Side-chain changes in a nanobody designed against a Lacticaseibacillus protein

An exposed phenylalanine on a strand marks the chosen site on the target, the single-stranded DNA-binding protein of Lacticaseibacillus. All structures here are computed, and each outcome is inferred from how a prediction model scores the interface, with nothing measured.

Target sequence: MNNVNLIGRIATDVKTGNGVVSSLLAVHRIYHSQDGQDTDFIPLSVFGHQADNFEKMVKKGQMIGIDGSIKTSEYIDKSTGEKKYGWSVALSHFYLLDSGHHDASPKA

Starting nanobody: EVQLVESGGGLVQPGRSLTLSCAASGFTFDNYLAGWYRQAPGKQRELVAAIYRILELYADSVKGRFTISRDNAKNSIYLQMNSLRPEDTALYYCAAKDQALGRRYWGQGTQVTVSS

This is the structural model for those sequences.
Amino acid sequence: MNNVNLIGRIATDVKTGNGVVSSLLAVHRIYHSQDGQDTDFIPLSVFGHQADNFEKMVKKGQMIGIDGSIKTSEYIDKSTGEKKYGWSVALSHFYLLDSGHHDASPKA
Amino acid sequence: EVQLVESGGGLVQPGRSLTLSCAASGFTFDNYLAGWYRQAPGKQRELVAAIYRILELYADSVKGRFTISRDNAKNSIYLQMNSLRPEDTALYYCAAKDQALGRRYWGQGTQVTVSS
């Protein structure tokens, strides 16, 4: 089972690159860390017709809920030749949670 | 060995501009959450700007004045700081976070002082 549920604020403009719509979701940690870091920036990847909806309806600073799955990828670090792993949340649905906004994500 | 080396700090008058640079060795910035933090005397270190792939984020206090960029050929990130204010005075740190392992690397910092 691969299921991710998050609530957070959109931290970047929504961008399209290589056919993928992406942003970072700022998710506040429940615990204070020793280094003063209290926010995780979660990469979101959106595909297909949900990508069109996300790009049109989602703006930086909005609070949203999402459900999706972890997607991993591999790449080679160009300076060291080492294999590295990347990840993002592949978004299935999103929900605008700010006052005055309607839920823009259609359910199946 | 991983290293981050900042440059470009200095003393400038309010309203002027500076460009900070950070060069990386021992890894490439491409797929790191990389950015700039600052710490003024007596204050906590705060995020100023960060870049991840094509995505950029900014602290509210610098939005519209500062621009982050990355040059993959030089394995460097930059912070263009325009319309500088006295409250921008701080030690500026380059940082990069490996998203998979969560490990963060820091530079030693470069001082920016804005005063008339």
């Amino acid at each position: 089972m691969n299921n991710v549920n998050l609530i957070g604020r959109i931290a970047t403009d929504v961008k399209t690159g290589n056919g993928v719509v992406s942003s970072l979701l700022a998710v506040h940690r429940i615990y204070h860390s020793q280094d003063g870091q209290d926010t995780d920036f979660i990469p979101l990847s959106v595909f297909g017709h949900q990508a069109d909806n996300f790009e049109k309806m989602v703006k930086k600073g909005q609070m949203i809920g999402i459900d999706g799955s972890i997607k991993t990828s591999e790449y080679i670090d160009k300076s060291t030749g080492e294999k590295k792993y990347g990840w993002s949340v592949a978004l299935s649905h999103f929900y605008l949670l700010d006052s005055g906004h309607h839920d823009a994500s259609p359910k199946a | 060995e991983v290293q981050l080396v900042e440059s470009g700090g200095g003393l400038v008058q309010p309203g002027r501009s500076l460009t900070l640079s950070c060069a990386a060795s021992g890894f490439t910035f491409d797929n790191y959450l990389a950015g700039w933090y600052r710490q003024a005397p007596g204050k906590q270190r705060e995020l100023v700007a960060a870049i991840y792939r094509i995505l950029e984020l900014y602290a509210d206090s610098v939005k519209g004045r500062f621009t982050i960029s990355r040059d993959n050929a030089k394995n460097s990130i930059y912070l263009q700081m325009n319309s500088l204010r006295p409250e921008d005075t701080a030690l500026y740190y380059c940082a990069a976070k490996d998203q998979a392992l969560g490990r963060r690397y820091w530079g030693q910092g470069t001082q920016v002082t804005v005063s008339s």

Numbering is sequential along each chain and follows no antibody scheme. At the start, binder Leu33, Leu47 and Leu57 surround that phenylalanine, target Phe41. The binder's CDR1 loop reaches target Tyr75 and Asp77, CDR2 covers target Thr12 and Leu24, and CDR3 meets target Trp87. Each round changes only the binder and is compared with the running best, initially this design.

Round 1 makes Leu33Ile, Leu55Asp and Leu57Ser, and predicted binding is far weaker. Binder Leu33 and Leu57 previously lay against target Phe41, while Leu55 covered a patch including target Thr12 and Leu24. The variant has no reliable placement, so its contacts are unknown. Trading two leucines for small polar side chains plausibly removes needed nonpolar surface.

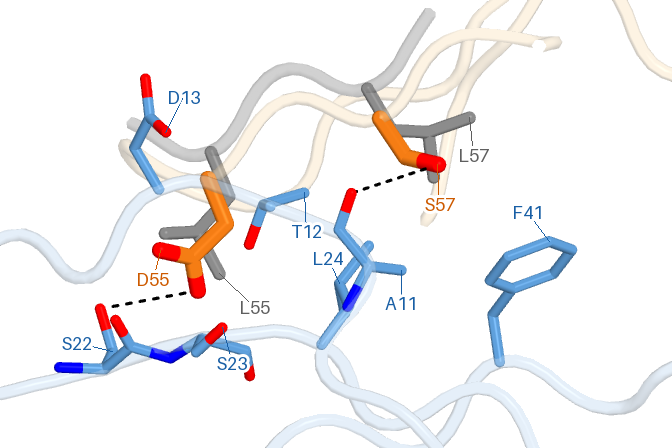
Leu55Asp and Leu57Ser near target Thr12, Leu24 and Phe41, with old side chains gray, new ones orange and target residues blue. In every panel, a dashed line is a polar contact in that particular model; some don't hold up in repeat predictions, and the text doesn't count them.

Round 2 makes Thr28Ser, Leu55His and Ala100His, and the design ranks higher, becoming the running best. Binder His55 keeps the leucine's packing and adds hydrogen bonds to target Thr12, Ser22 and the Asp13 backbone, so a polar ring seems to suit this hydroxyl-bearing patch. Where alanine hardly reached the target, binder His100 rests on target Lys84 and Tyr85 and bonds to the latter's backbone. Binder Ser28 keeps its bonds to target Asp77 and adds others to Ser79. Any of the three may contribute.

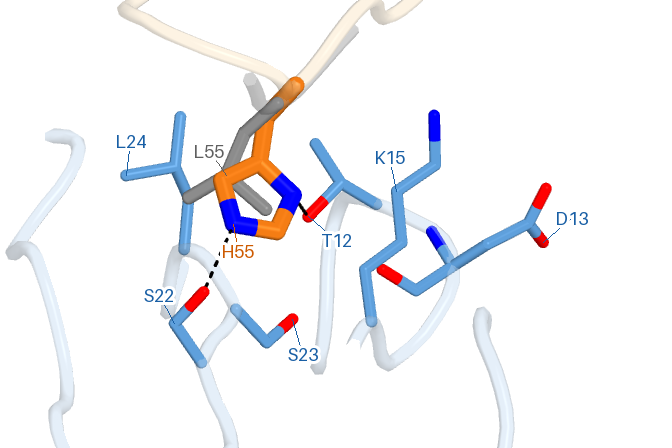
Leu55His among target Thr12, Asp13, Lys15, Ser22 and Leu24.

Round 3 introduces Arg53Phe, Leu57Ile, Leu101Thr and Arg104Thr; the design is predicted to bind better, and all four carry forward. Binder Ile57 stays on target Phe41 and exchanges target Thr12 for Leu24, a more hydrophobic partner. Binder Thr104 packs and hydrogen-bonds with target Gln37, which arginine only grazed, and the framework gains contacts along the same target loop. Binder positions 53 and 101 make no lasting contact before or after.

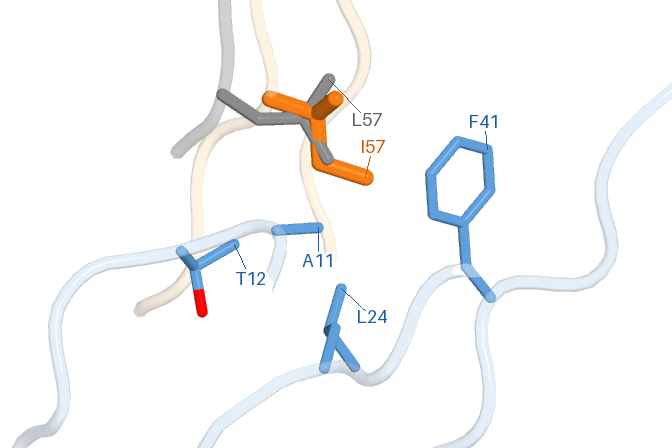
Leu57Ile beside target Ala11, Thr12, Leu24 and Phe41.

With Gly26His, Asn31Trp and His100Phe, round 4 ranks far lower. Binder Gly26 had skimmed target Thr80, Asn31 lay on target Tyr75, and His100 bonded to the target Tyr85 backbone. The larger rings may crowd these strands and their connecting loop, but no dependable complex emerges to show it.

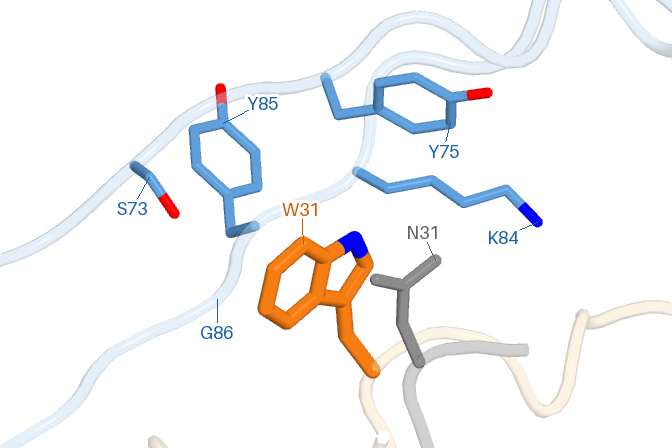
Asn31Trp near target Tyr75, Lys84 and Tyr85.

Round 5 tries Gly26Arg, Asn31Glu, Ile57Thr and Lys97Glu, and is far inferior by the score. The binder cannot be placed with confidence. Its Lys97 had formed a salt bridge with target Asp40 despite lying near target Arg29, so glutamate could turn that bridge into repulsion. Threonine at binder position 57 also offers less nonpolar surface to target Leu24 and Phe41.

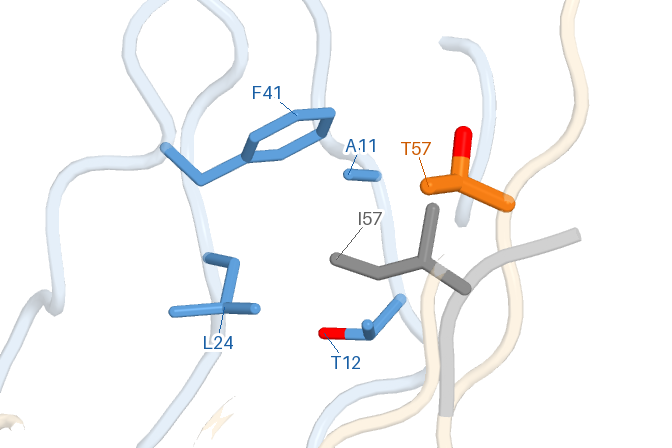
Ile57Thr beside target Thr12, Leu24 and Phe41.

Round 6 combines Asn31Gly, His55Leu, Gln99Leu and His100Ala, and predicted binding is much weaker. Binder Leu55 covers the same patch as histidine but cannot bond to target Thr12 or Ser22, and Ala100 loses the bond to target Tyr85. Binder Gly31 largely leaves target Tyr75, while Leu99 keeps a backbone bond to target Trp87 and reaches Pro43. The missing histidine bonds are a plausible cause.

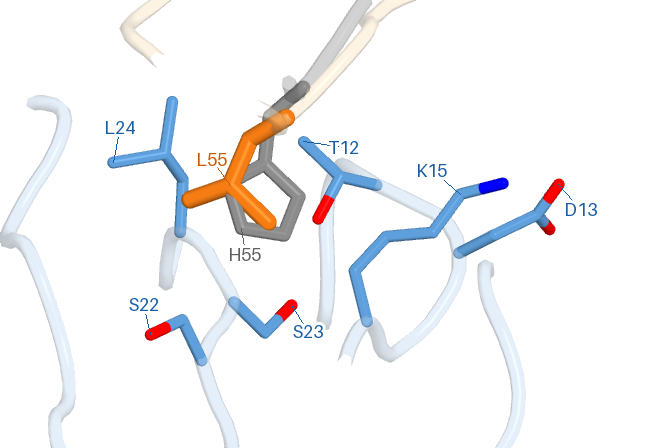
His55Leu among target Thr12, Lys15, Ser22 and Leu24.

In round 7, Ser28Thr, Tyr32Met, His55Leu and His100Ser give a design predicted to bind far worse. Each change removes hydrogen bonding: binder position 28 to target Asp77 and Ser79, position 32 to target Lys84, position 55 to target Thr12 and Ser22, and position 100 to target Tyr85. Binder Thr28 and Leu55 still pack against the target, which apparently does not compensate.

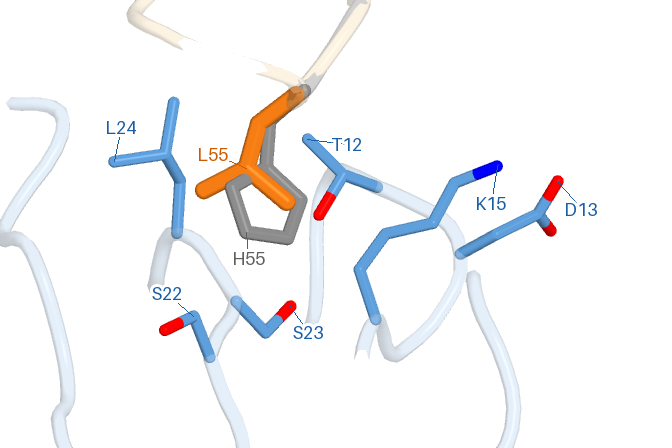
His55Leu with target Thr12, Asp13, Ser22 and Ser23.

Round 8 makes Phe29Leu, Asn31Gly, Ile54Glu and Gln99Met; predicted binding is stronger, and this becomes the running best. Binder position 54 leaves target Lys15 and, as glutamate, forms a salt bridge with target Lys78. CDR1 contacts shift as well: binder Ser28 loses some bonds, while Asp30 gains a backbone bond to target Tyr75 and settles against Asp77. Binder Gly31 only brushes target Tyr75, Met99 retains the backbone bond to target Trp87, and position 29 stays off the interface. The new charge pair and the shifted loop could each explain the gain.

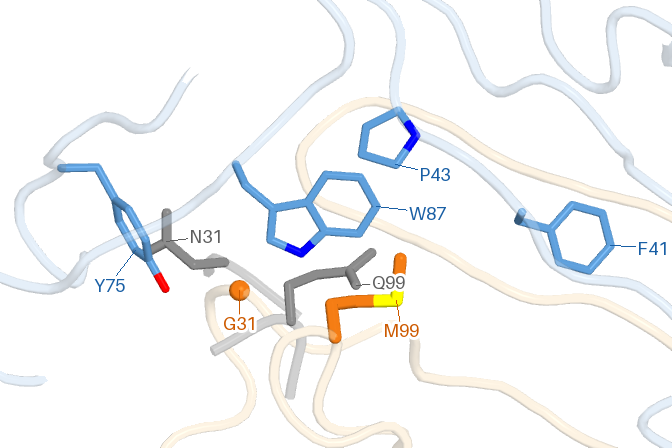
Gln99Met and Asn31Gly near target Phe41, Pro43, Tyr75 and Trp87.

Round 9 introduces Ser28Pro, Asp30Met, Tyr52Phe and Glu56Leu, and ranks much lower. Lacking a hydroxyl, binder Pro28 touches target Asp77 without bonding, and Met30 gives up the aspartate's bonds to target Tyr75 and Lys78. Binder Asn72 also loses target Lys78 and Ser79. Contacts at binder positions 52 and 56 are unchanged, which points toward CDR1 as the source of the loss.

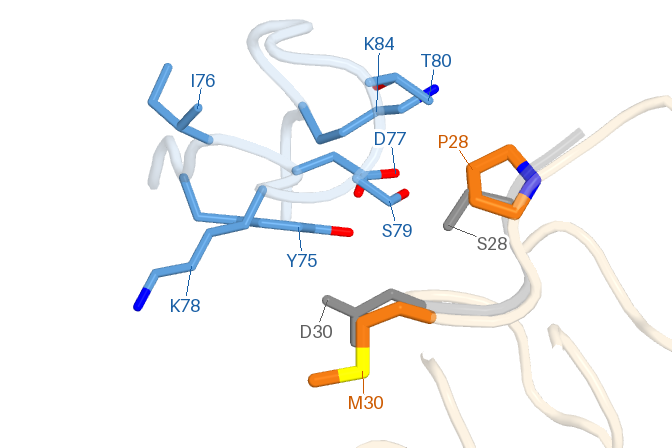
Asp30Met and Ser28Pro beside target Tyr75, Asp77, Lys78 and Ser79.

With Asp30His, Phe53Ile, His55Arg and Glu56Ala, round 10 is predicted to bind far worse. No trustworthy arrangement results. Binder Asp30 and Phe53 had both engaged target Tyr75, and His55 had bonded to target Thr12 and Ser22. A long, positive arginine may fit poorly there beside target Lys15, though the other changes could matter as much.

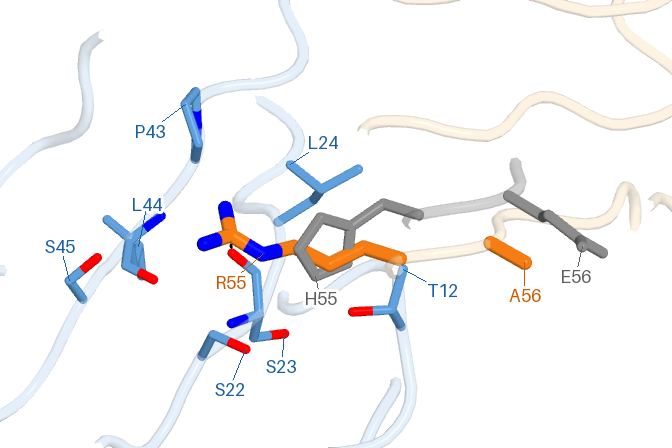
His55Arg and Glu56Ala near target Thr12, Ser22, Leu24 and Pro43.

Round 11 tries Asp30Asn, Phe53Arg and Glu54Ala, and the result is markedly inferior by the score. Binder Asn30 replaces a like-charge approach to target Asp77 with a hydrogen bond, but drops the bonds to target Tyr75 and Lys78. Binder Arg53 loses the ring's packing on target Tyr75, and Ala54 loses the salt bridge. These losses seem to outweigh any relief of repulsion.

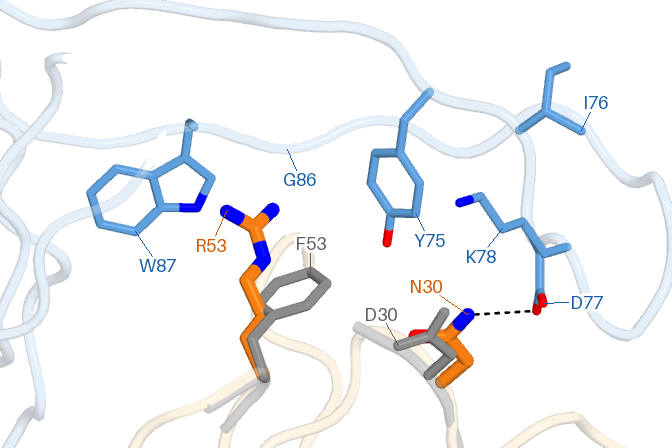
Asp30Asn and Phe53Arg near target Tyr75, Asp77, Lys78 and Trp87.

Round 12 combines Asp30Phe, His55Leu, Met99Leu and His100Phe, and predicted binding is far weaker. Every new side chain finds a surface: binder Phe30 on target Tyr75, Leu55 on its usual patch, Leu99 on target Pro43, and Phe100 along target Tyr85 to Trp87. The hydrogen bonds of the aspartate and both histidines disappear, suggesting that nonpolar contact is a poor substitute.

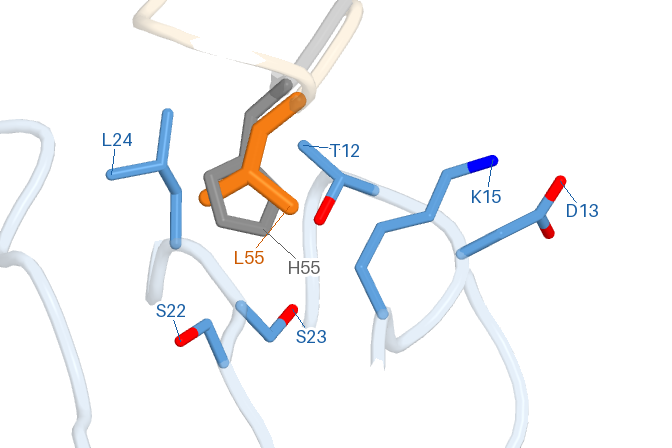
His55Leu beside target Thr12, Lys15, Ser22 and Leu24.

In round 13, His55Leu, Ile57Val, Met99Leu and Thr104Arg leave the design ranked far lower. Binder Leu55 again forfeits the bonds to target Thr12 and Ser22, and the shorter Val57 keeps target Phe41 but loses Leu24. Binder Leu99 lacks the backbone bond to target Trp87, and Arg104 touches target Gln37 without bonding. The cost may be spread across these sites.

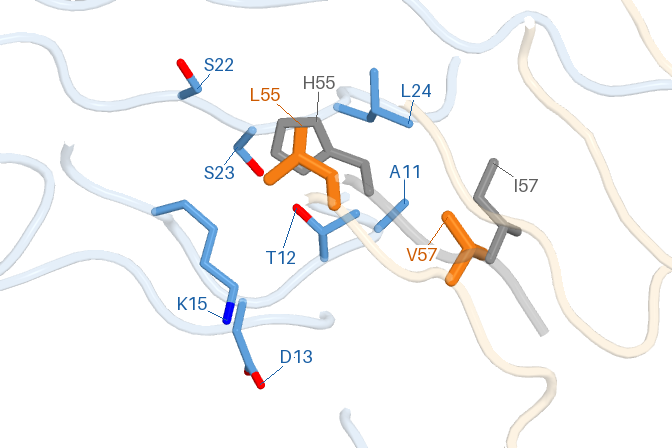
His55Leu and Ile57Val near target Ala11, Thr12, Ser22 and Leu24.

Round 14 makes Asp30Tyr, Tyr32Leu, Met99Leu and His100Leu, and is predicted to bind much worse. Binder Tyr30 lies against target Tyr75, Asp77 and Lys78 without the aspartate's bonds, while position 32 has no stable contact either way. The CDR3 leucines lose bonds to target Trp87 and Tyr85, and binder Thr104 leaves target Gln37, hinting that this loop sits differently.

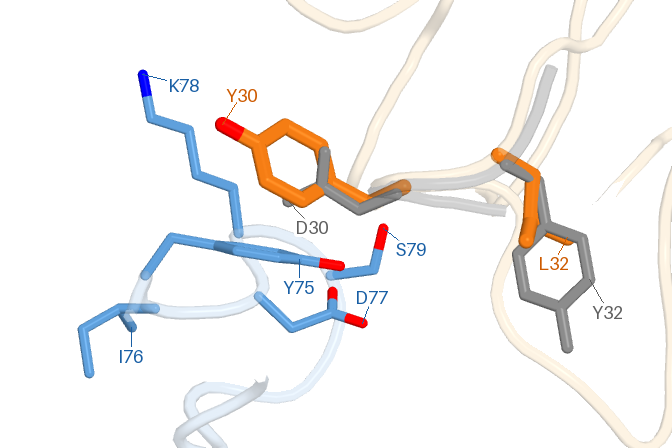
Asp30Tyr and Tyr32Leu near target Tyr75, Asp77 and Lys78.

Round 15 introduces Asp30Ser, Leu33Ile, Glu56Asp and Thr104Val, and is far inferior by the score. Binder Ser30 trades the aspartate's contacts for a backbone bond to target Lys84. Binder Val104 resembles threonine in shape but has no hydroxyl to bond with target Gln37. Since binder Ile33 still meets target Phe41 and position 56 remains peripheral, the polar losses are the likelier explanation.

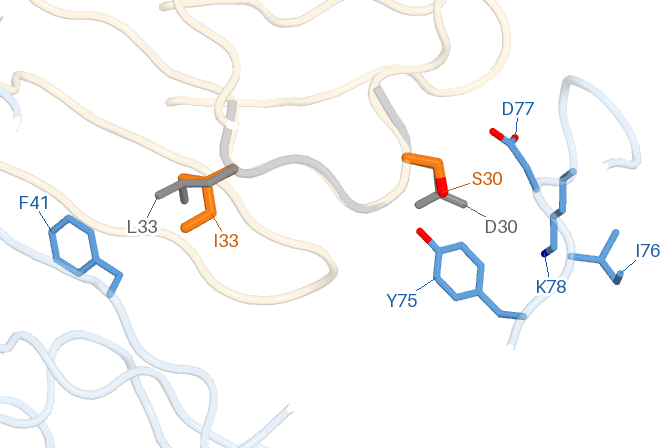
Asp30Ser and Leu33Ile near target Phe41, Tyr75 and Asp77.

Round 16 tries Asp30Phe, His55Leu and Met99Leu, and predicted binding is weaker. Binder Phe30 and Leu55 pack without their predecessors' hydrogen bonds, and Leu99 exchanges the bond to target Trp87 for contact with target Leu24 and Phe41. The design differs from round 12 only in keeping binder His100, here bonded to the target Trp87 backbone. The smaller decline therefore favors histidine over phenylalanine in this background.

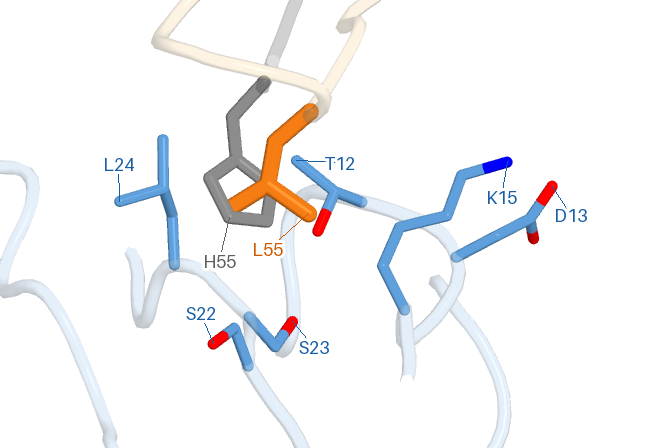
His55Leu among target Thr12, Ser22, Ser23 and Leu24.

With Ser28Thr, Tyr52Asn, Phe53Ser and His100Val, round 17 ranks far lower. The complex is too uncertain to read. Binder Tyr52 had covered target Leu24 and Pro43, and Phe53 had covered target Tyr75, so small polar replacements probably leave these surfaces exposed. The bonds from binder Ser28 and His100 may also suffer.

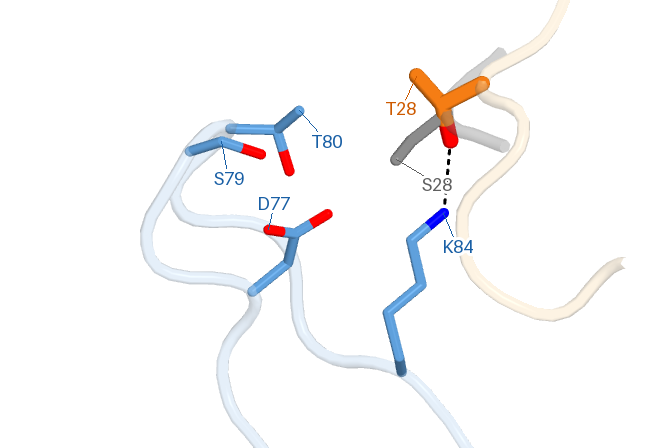
Ser28Thr near target Asp77, Ser79, Thr80 and Lys84.

The overall best is the round 8 design, which has a confidently modelled interface and is predicted to bind far better than the start. It carries Thr28Ser, Phe29Leu, Asn31Gly, Arg53Phe, Ile54Glu, Leu55His, Leu57Ile, Gln99Met, Ala100His, Leu101Thr and Arg104Thr.

Final sequence: EVQLVESGGGLVQPGRSLTLSCAASGFSLDGYLAGWYRQAPGKQRELVAAIYFEHEIYADSVKGRFTISRDNAKNSIYLQMNSLRPEDTALYYCAAKDMHTGRTYWGQGTQVTVSS

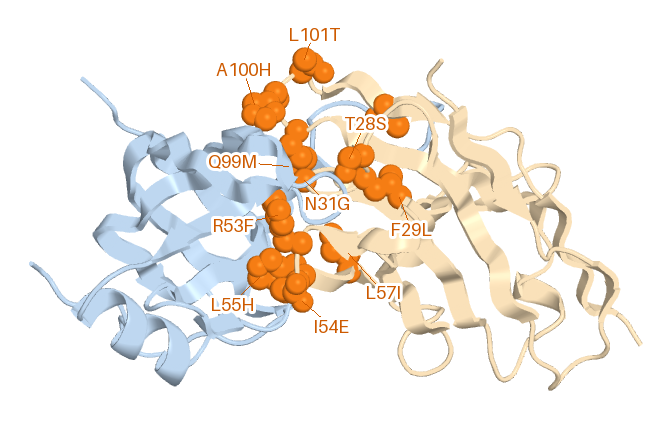
The final complex, with the target pale blue, the binder pale orange and side chains that differ from the start as orange spheres.

The predictions favor a hydrophobic center bordered by specific polar contacts, although grouped changes leave most individual preferences tentative. At the center, binder Leu33, Leu47 and Ile57 cover target Phe41, aromatic Tyr52 covers target Leu24 and Pro43, and Phe53 meets target Tyr75. Around it, histidine is favored at binder position 55, bonding to target Thr12 and Ser22, and at position 100, bonding to the target Tyr85 backbone. Small hydroxyl side chains suit binder positions 28 and 104, facing target Asp77 and Gln37. Binder Glu54 and Lys97 complement the charges of target Lys78 and Asp40, and Met99 holds a backbone bond to target Trp87.

The predictions also favor keeping binder Asp30 despite its closeness to target Asp77, since every design replacing it ranks lower. They disfavor combinations that put small polar residues in the hydrophobic center, remove the salt bridges, or exchange the binder's hydrogen-bonding side chains at positions 30, 55 and 100 for nonpolar bulk.